Target: B12-binding domain-containing protein from Actinomycetes (possibly a single domain of it)

Target sequence: MSVHPIRTHPLRVTVSSVSSDAHMWNLVHLQLLLEEAGHEVTNLGVCPPDATVLDACRGADRPDLLVLSTVNGHGHLDGLRLVRTLRRDPGLAGLPVVIGGKLGVRGAADDRLGQRLLDAGFTAVFNETEEPAERLLADFLCFLGTLAATAPRIPVGAR

Starting minibinder sequence: MNLEEYLELHEYYAERGDVENAAEVIKKAARYVRRNGIPWEDVKGYAERFNELYVLAQRIAAAQ

Computed backbone of the complex, before any changes:
């Protein structure tokens, strides 16, 4: 890197719950964390139909990152369905998509859940049932920093 | 306002099915928690009540 300091640009981040998850407080908490980090956030709310989430990411409304947040213990199933549809849609090609929260139940038989989510097309997975929350936050912020350093820039006049 | 006052305001909007203002109250309450460094142990019961009332707001709005 020949240029100092390392520059990061505000990301346009869309955050959403999944169709089975109504935990609005947790989603708002994620929104505030991202806004405090300087990012521009669109919050699609709780229990959105898949089509609503996908439509919000098409065309001129395309974000730099889609974040799915779910804490009900089974929302990863909705996430798998959504990301598979997303990855088959040419209008959403290359969109970074992550999922985080309480993915599955501690002690559940699916100890490969993270890999299944990645194989289905998620860019990264942040599972609170596998890691302490502080470490997941640090990992998420690191991911955001990496993405901000390499993502297409928001038009200069918008800053 | 403190968390109890935000919860009272949230309940007011939720009982009217006012989903937009109910969501805005959650955002203000969550911002208050972050600004004041309130530990999660003191917040989690409130968060559960906010979530339950938000579901109520959505159901009432859908019935109107």
């Amino acid at each position: 890197m020949s240029v100092h300091p390392i520059r990061t640009h505000p990301l346009r981040v869309t955050v959403s719950s999944v169709s089975s998850d109504a935990h609005m407080w947790n989603l708002v908490h994620l929104q505030l964390l991202l806004e405090e980090a300087g990012h521009e956030v669109t919050n699609l709310g709780v229990c959105p139909p898949d089509a609503t989430v996908l439509d919000a990411c098409r065309g001129a409304d395309r974000p730099d990152l889609l974040v799915l947040s779910t804490v009900n213990g089974h929302g990863h199933l909705d996430g798998l369905r959504l990301v598979r549809t997303l990855r088959r849609d040419p209008g959403l090609a290359g969109l970074p998509v992550v999922i985080g929260g309480k993915l599955g139940v501690r002690g559940a038989a699916d100890d490969r859940l993270g890999q299944r989510l990645l194989d289905a097309g998620f860019t990264a997975v942040f599972n609170e049932t596998e890691e302490p929350a502080e470490r997941l936050l640090a990992d998420f912020l690191c991911f955001l920093g990496t993405l901000a350093a390499t993502a297409p820039r928001i038009p200069v006049g918008a800053r | 306002m403190n968390l109890e006052e935000y919860l009272e305001l949230h309940e007011y909007y939720a009982e009217r099915g006012d989903v937009e203002n109910a969501a805005e109250v959650i955002k203000k309450a969550a911002r208050y928690v972050r600004r004041n460094g309130i530990p999660w142990e003191d917040v989690k019961g409130y968060a559960e009540r906010f979530n339950e009332l938000y579901v109520l707001a959505q159901r009432i709005a859908a019935a109107q």

All structures and binding outcomes here are computed predictions, and none is a measurement.

## Arg31Met/Val43Asn/Tyr54Met

With Arg31Met/Val43Asn/Tyr54Met, predicted binding gets far worse than for the template (the best design so far, here the starting binder). On binder helix 2, Met31 keeps the arginine's contact with target Leu32. On helix 3, polar Asn43 only grazes target Trp25, where valine packed, and Met54 keeps target Met24 but loses Val46. Thinner hydrophobic packing may be responsible. The template stays.

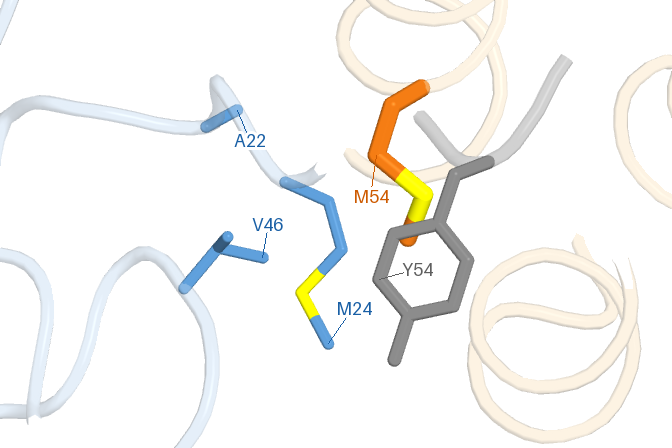
Tyr54Met near target Ala22, Met24 and Val46, with the old side chain gray, the new one orange and target residues blue. Throughout, dashed lines are the polar contacts of just the one model drawn; the text counts only contacts that most of the models share.

## Ala23Glu/Ala30Lys/Val33Ile

Against the template, Ala23Glu/Ala30Lys/Val33Ile is computed to be much worse, and the model cannot place it reliably. In the template's helix 2, Ala30 and Val33 lie against target Trp25, while Ala23 brushes target Met24. Added charge and bulk may not suit this nonpolar surface, though the three effects cannot be separated.

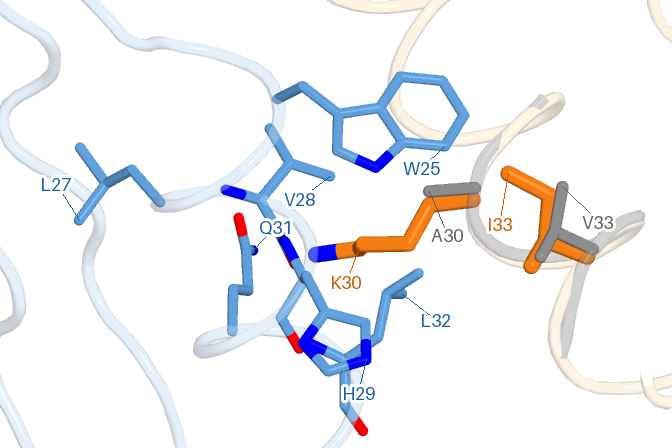
Ala30Lys and Val33Ile, laid onto the template's pose, near target Trp25, Val28, His29 and Leu32.

## Arg34Leu/Val43Ile/Phe50Asp

In silico, the affinity of Arg34Leu/Val43Ile/Phe50Asp declines relative to the template. Leu34 retains target Leu32 but gives up His29 and the salt bridge to Glu36. Binder Lys27 also loses target Leu32 and its bridge to Glu35. Target Trp25 still meets Ile43, picks up binder Tyr46 and hydrogen-bonds to Asp50. A carboxylate is costly to bury, so that bond may be a poor trade for the phenylalanine ring.

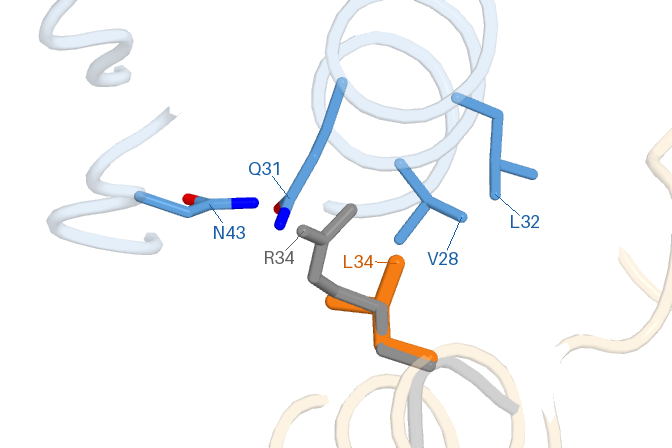
Arg34Leu, with the old binder laid onto the new pose, near target Val28, Gln31, Leu32 and Asn43.

## Asn51Tyr

With Asn51Tyr present, the binder's hold is expected to loosen sharply, and no dependable pose emerges. Asn51, on helix 3, packs against target His23 and hydrogen-bonds to the backbone of Met24 and Trp25. Its compact amide suits close pairing with a main chain, which a bulky ring probably cannot reproduce.

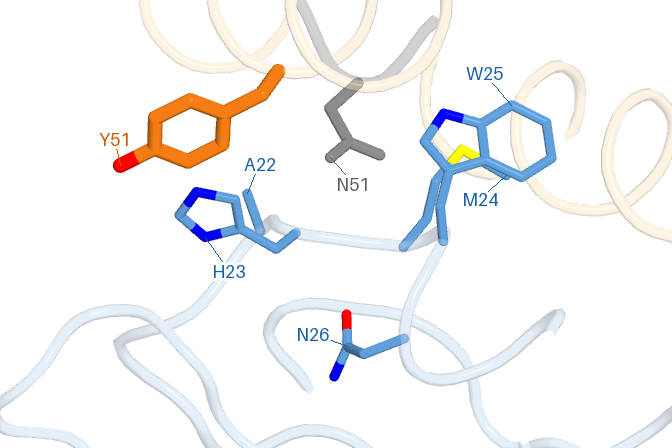
Asn51Tyr beside target Ala22, His23, Met24, Trp25 and Asn26.

## Ile26Met/Ala30Ile/Arg34Val

For Ile26Met/Ala30Ile/Arg34Val, all on helix 2, modelled binding gets worse. Ile30 extends beyond target Trp25 to Val28, His29 and Leu32. However, Met26 loses target Val28 while keeping Met24 and Trp25, and Val34 gives up target Leu32 and the Glu36 salt bridge, only skimming His29. The losses may outweigh the gain, and the starting binder remains the template.

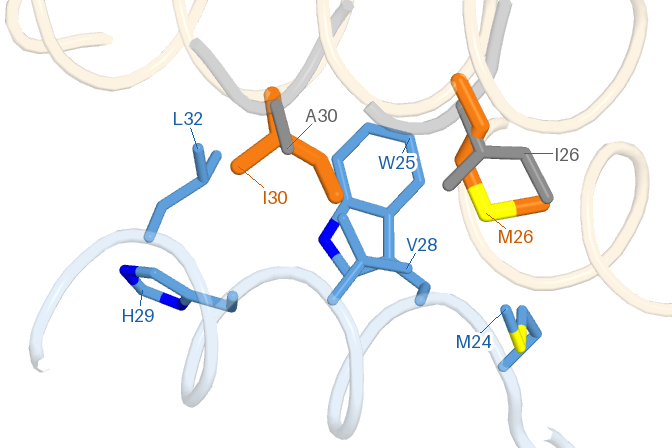
Ile26Met and Ala30Ile against target Met24, Trp25, Val28, His29 and Leu32.

## Val33Thr

Compared with the template, Val33Thr is predicted to bind better. Threonine keeps valine's branched shape, swaps a methyl for a hydroxyl, and still rests on target Trp25. Elsewhere, binder Asn51 gains a hydrogen bond to target Asn26, while binder Lys27 loses target Leu32 and the Glu35 salt bridge. These mixed shifts do not clearly explain the gain. This variant becomes the template.

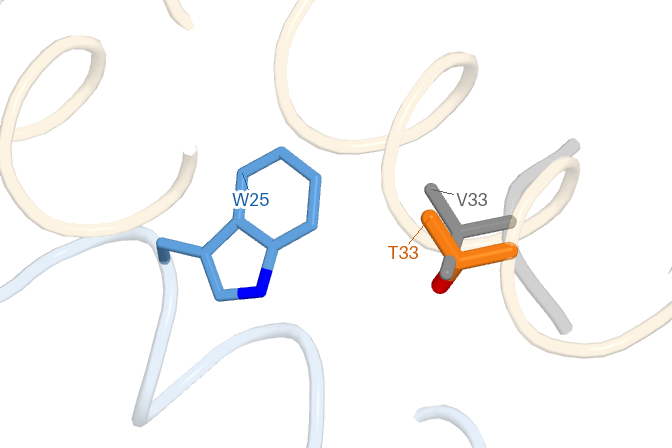
Val33Thr next to target Trp25.

## Ile60Val

The computed affinity of Ile60Val improves over the template. Position 60 lies near the end of helix 3, and neither side chain makes lasting contact with the target, so the contacts offer no explanation. Val60 is carried forward with Thr33.

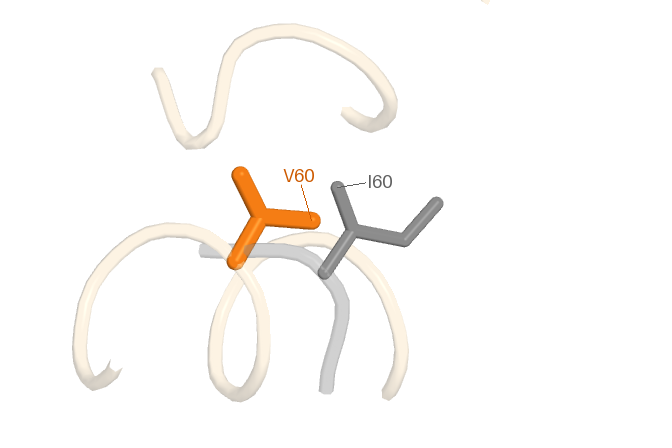
Ile60Val, with no target residue close enough to be drawn.

## Leu3Ile

With Leu3Ile in place, the binder's hold is predicted to stay about the same. Both isomers only brush target Trp25 from helix 1, so their different branching probably matters little. The template keeps Leu3.

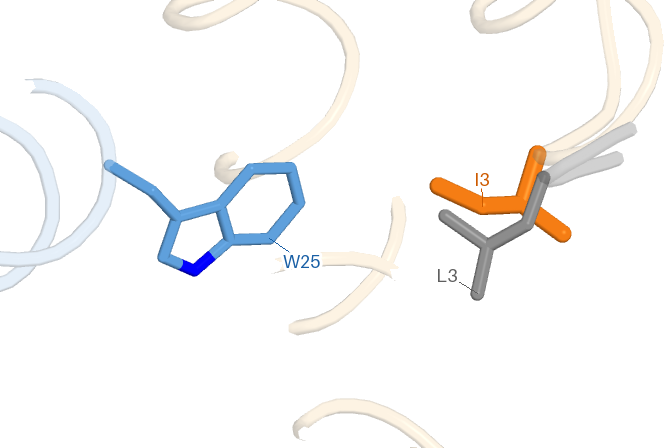
Leu3Ile near target Trp25.

## Arg34Asn

When it comes to Arg34Asn, predicted binding stays roughly where it was. Arg34 packs against target Leu32, Leu33 and Glu36 and forms a salt bridge with the last, whereas the shorter Asn34 just grazes His29 and Leu32. Binder Gln58 gains a hydrogen bond to the backbone of target Val46, and binder Asn51 loses its bond to target Asn26. The salt bridge appears dispensable, though the template keeps Arg34.

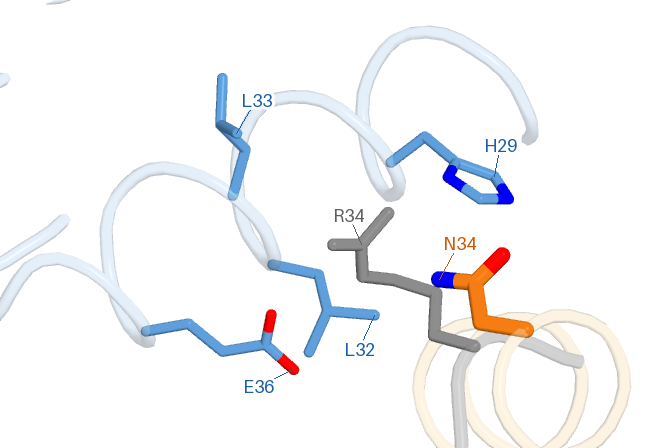
Arg34Asn near target His29, Leu32, Leu33 and Glu36.

## Ala29Val

Set against the template, Ala29Val comes out far worse in predicted binding. Both residues pack against target Trp25 from helix 2, so the contacts alone do not show why. Valine's branched side chain may crowd the tryptophan or the binder's own helices where alanine fits closely.

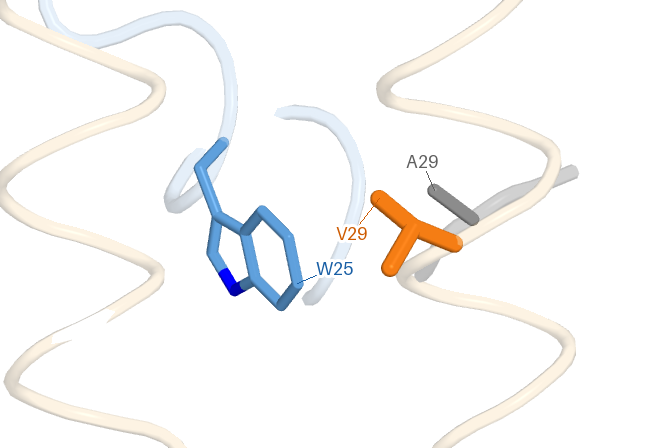
Ala29Val against target Trp25.

## Ala30Ile/Ile38Leu/Lys44Glu

In silico, Ala30Ile/Ile38Leu/Lys44Glu improves on the template's affinity. Where Ala30 met only target Trp25, Ile30 also covers Val28, His29 and Leu32. Binder positions 38 (in a loop) and 44 (on helix 3) have no persistent target contact before or after. Binder Gln58 gains the bond to the target Val46 backbone, binder Asn51 loses target Asn26, and binder Arg34 stops packing against target Leu33 and Glu36 but keeps its salt bridge.

Wider hydrophobic coverage by Ile30 is a plausible cause, but it is never tested alone and also appears in the weaker Ile26Met/Ala30Ile/Arg34Val variant. All three substitutions enter the template.

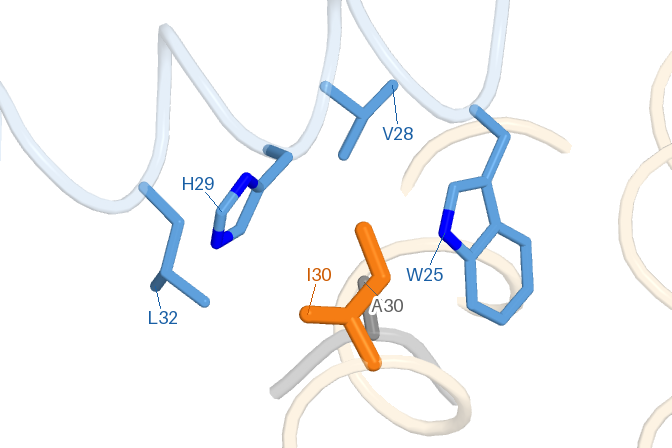
Ala30Ile against target Trp25, Val28, His29 and Leu32.

## Arg31Leu/Arg34Tyr/Gln58Arg

Given Arg31Leu/Arg34Tyr/Gln58Arg, the modelled hold loosens greatly, and the binder's placement becomes uncertain. In the template, Arg31 lies on target Leu32, Arg34 pairs with Glu36, and Gln58 bonds to the Val46 backbone. Since Arg34Asn was tolerated, losing the salt bridge is unlikely to explain this by itself.

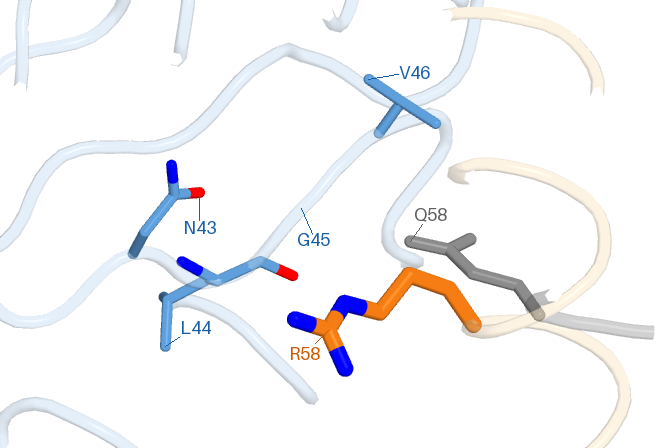
Gln58Arg, laid onto the template's pose, near target Asn43, Leu44, Gly45 and Val46.

## Asn51Phe

With Asn51Phe, predicted binding gets much worse. The binder adopts a different pose, with Phe51 against target Met24, Asn43 and Gly45. The His23 contact and the backbone hydrogen bonds to Met24 and Trp25 are gone. Together with Asn51Tyr, this suggests that the small amide fixes the binder's position in a way an aromatic ring cannot.

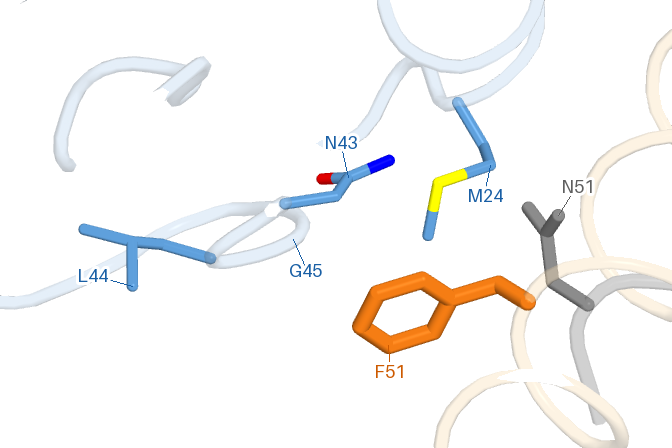
Asn51Phe, with the old binder laid onto the new pose, near target Met24, Asn43, Leu44 and Gly45.

## Ala23Met

Relative to the template, Ala23Met is computed to be about equivalent. Ala23 hardly reaches target Met24 and Val28, while the longer methionine packs against target Met24 and Asn43. Binder Lys27 also picks up target Gln31. Extra contact at this apparently peripheral spot brings no clear benefit, and Ala23 stays.

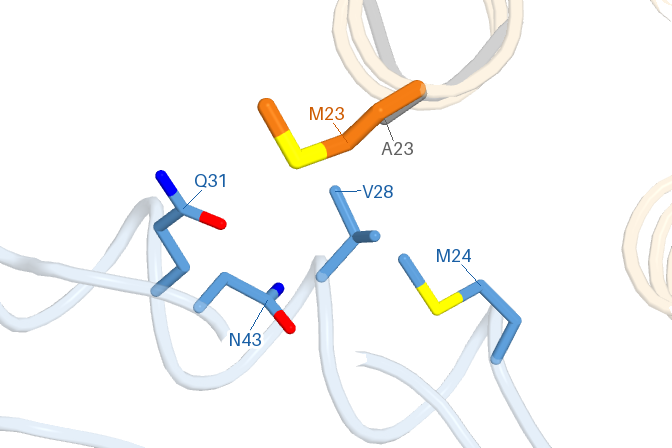
Ala23Met near target Met24, Val28, Gln31 and Asn43.

## Lys27Met/Thr33Val/Tyr54Phe

The modelled affinity of Lys27Met/Thr33Val/Tyr54Phe falls below the template's. In this template Lys27 again touches target Val28 and Leu32 and pairs with Glu35. Met27 keeps the packing and adds target Gln31, but cannot form the salt bridge. Val33 still meets target Trp25, Phe54 retains target Met24 and Val46, and binder Ile30 loses target Leu32. Undoing the favorable Val33Thr may contribute, as may the lost charge pair.

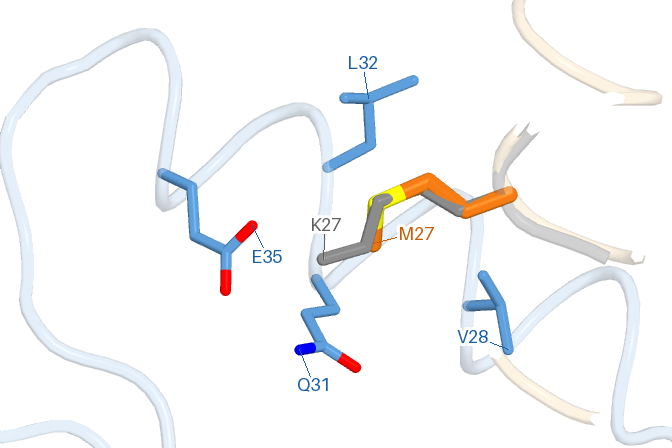
Lys27Met near target Val28, Gln31, Leu32 and Glu35.

## Arg34Lys

With Arg34Lys present, the binder's hold is expected to remain much the same. Lysine is also long and positively charged, and it preserves the salt bridge to target Glu36. The template is unchanged.

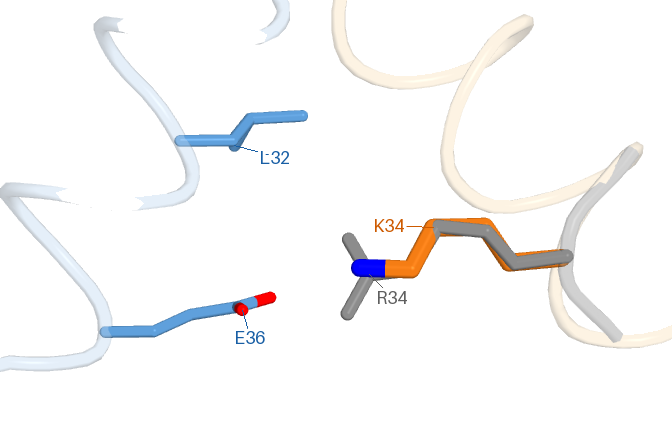
Arg34Lys near target Leu32 and Glu36.

## Val43Ala/Ala47Asn/Tyr54Leu

For Val43Ala/Ala47Asn/Tyr54Leu, computed binding gets far worse, and the model finds no trustworthy arrangement. In the template's helix 3, Val43 and Ala47 press on target Trp25, and Tyr54 spans target Met24 and Val46. Shrinking two hydrophobic contacts while placing a larger, polar group beside the tryptophan may spoil the fit of this helix.

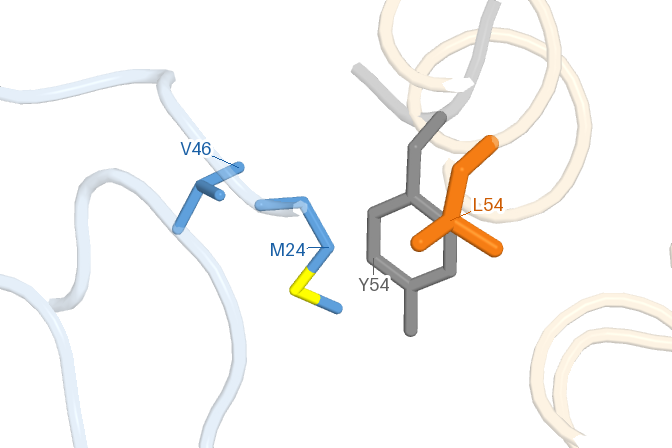
Tyr54Leu near target Met24 and Val46.

## Ala47Arg/Val55Phe/Gln58Asn

Against the template, Ala47Arg/Val55Phe/Gln58Asn is predicted to be much worse. Arg47 still touches target Trp25, but binder Trp40 no longer does. Phe55 grazes only target Ala22, where valine also brushed Val46, and the shorter Asn58 loses the hydrogen bond to the Val46 backbone. Crowding at position 47 would fit both this variant and the one containing Ala47Asn, though neither isolates it.

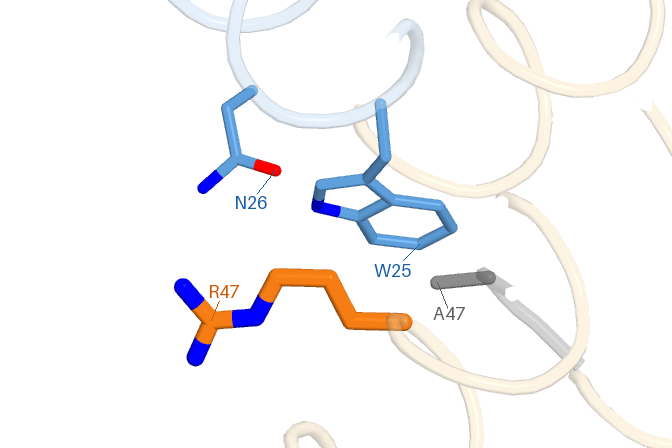
Ala47Arg beside target Trp25 and Asn26.

## The best design

The best design carries Ala30Ile/Val33Thr/Ile38Leu/Lys44Glu/Ile60Val. It is predicted to bind far better than the starting binder, with a confidently modelled interface.

Final sequence: MNLEEYLELHEYYAERGDVENAAEVIKKAIRYTRRNGLPWEDVEGYAERFNELYVLAQRVAAAQ

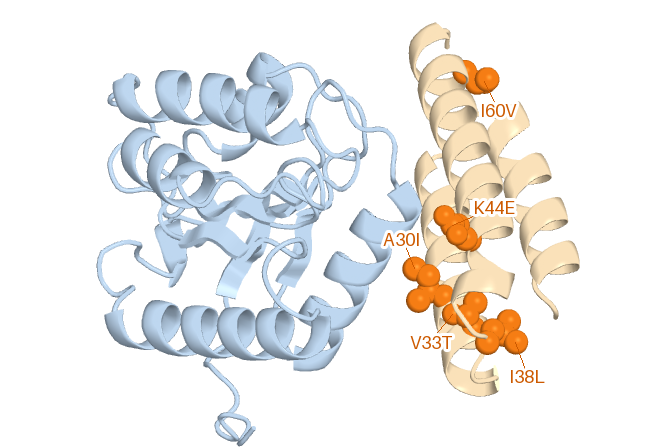
The whole final complex, with the target pale blue, the binder pale orange and side chains that differ from the start as orange spheres.

## What the target wants

The predictions favor a close, mostly nonpolar enclosure for target Trp25, built from binder Ile26, Ala29, Ile30 and Thr33 on helix 2 and Trp40, Val43, Ala47 and Phe50 on helix 3. Position 29 should stay small, as probably should 47, and threonine is preferred to valine at 33. Branched hydrophobic residues at 26 and 30 extend the packing to target Met24, Val28 and Leu32, although their support comes only from combined substitutions.

They also favor asparagine at binder position 51, bonded to the backbone of target Met24 and Trp25. Nearby, binder Tyr54 covers target Met24 and Val46, and binder Gln58 bonds to the Val46 backbone. Every variant that replaces either is predicted to be weaker, but always alongside other changes.

On helix 2, Lys27 and Arg34 complement target Glu35 and Glu36, and Arg31 lies on target Leu32. Position 34 is forgiving, accepting lysine or asparagine, and binder positions 3 and 23 tolerate the swaps tried singly. Val60 helps in the model without steady target contact.

The clearest things to avoid are an aromatic ring at binder position 51 and extra bulk at 29. More tentatively, the predictions disfavor charged side chains at 30, 47 and 50, and smaller or polar ones at 43, all of which face target Trp25.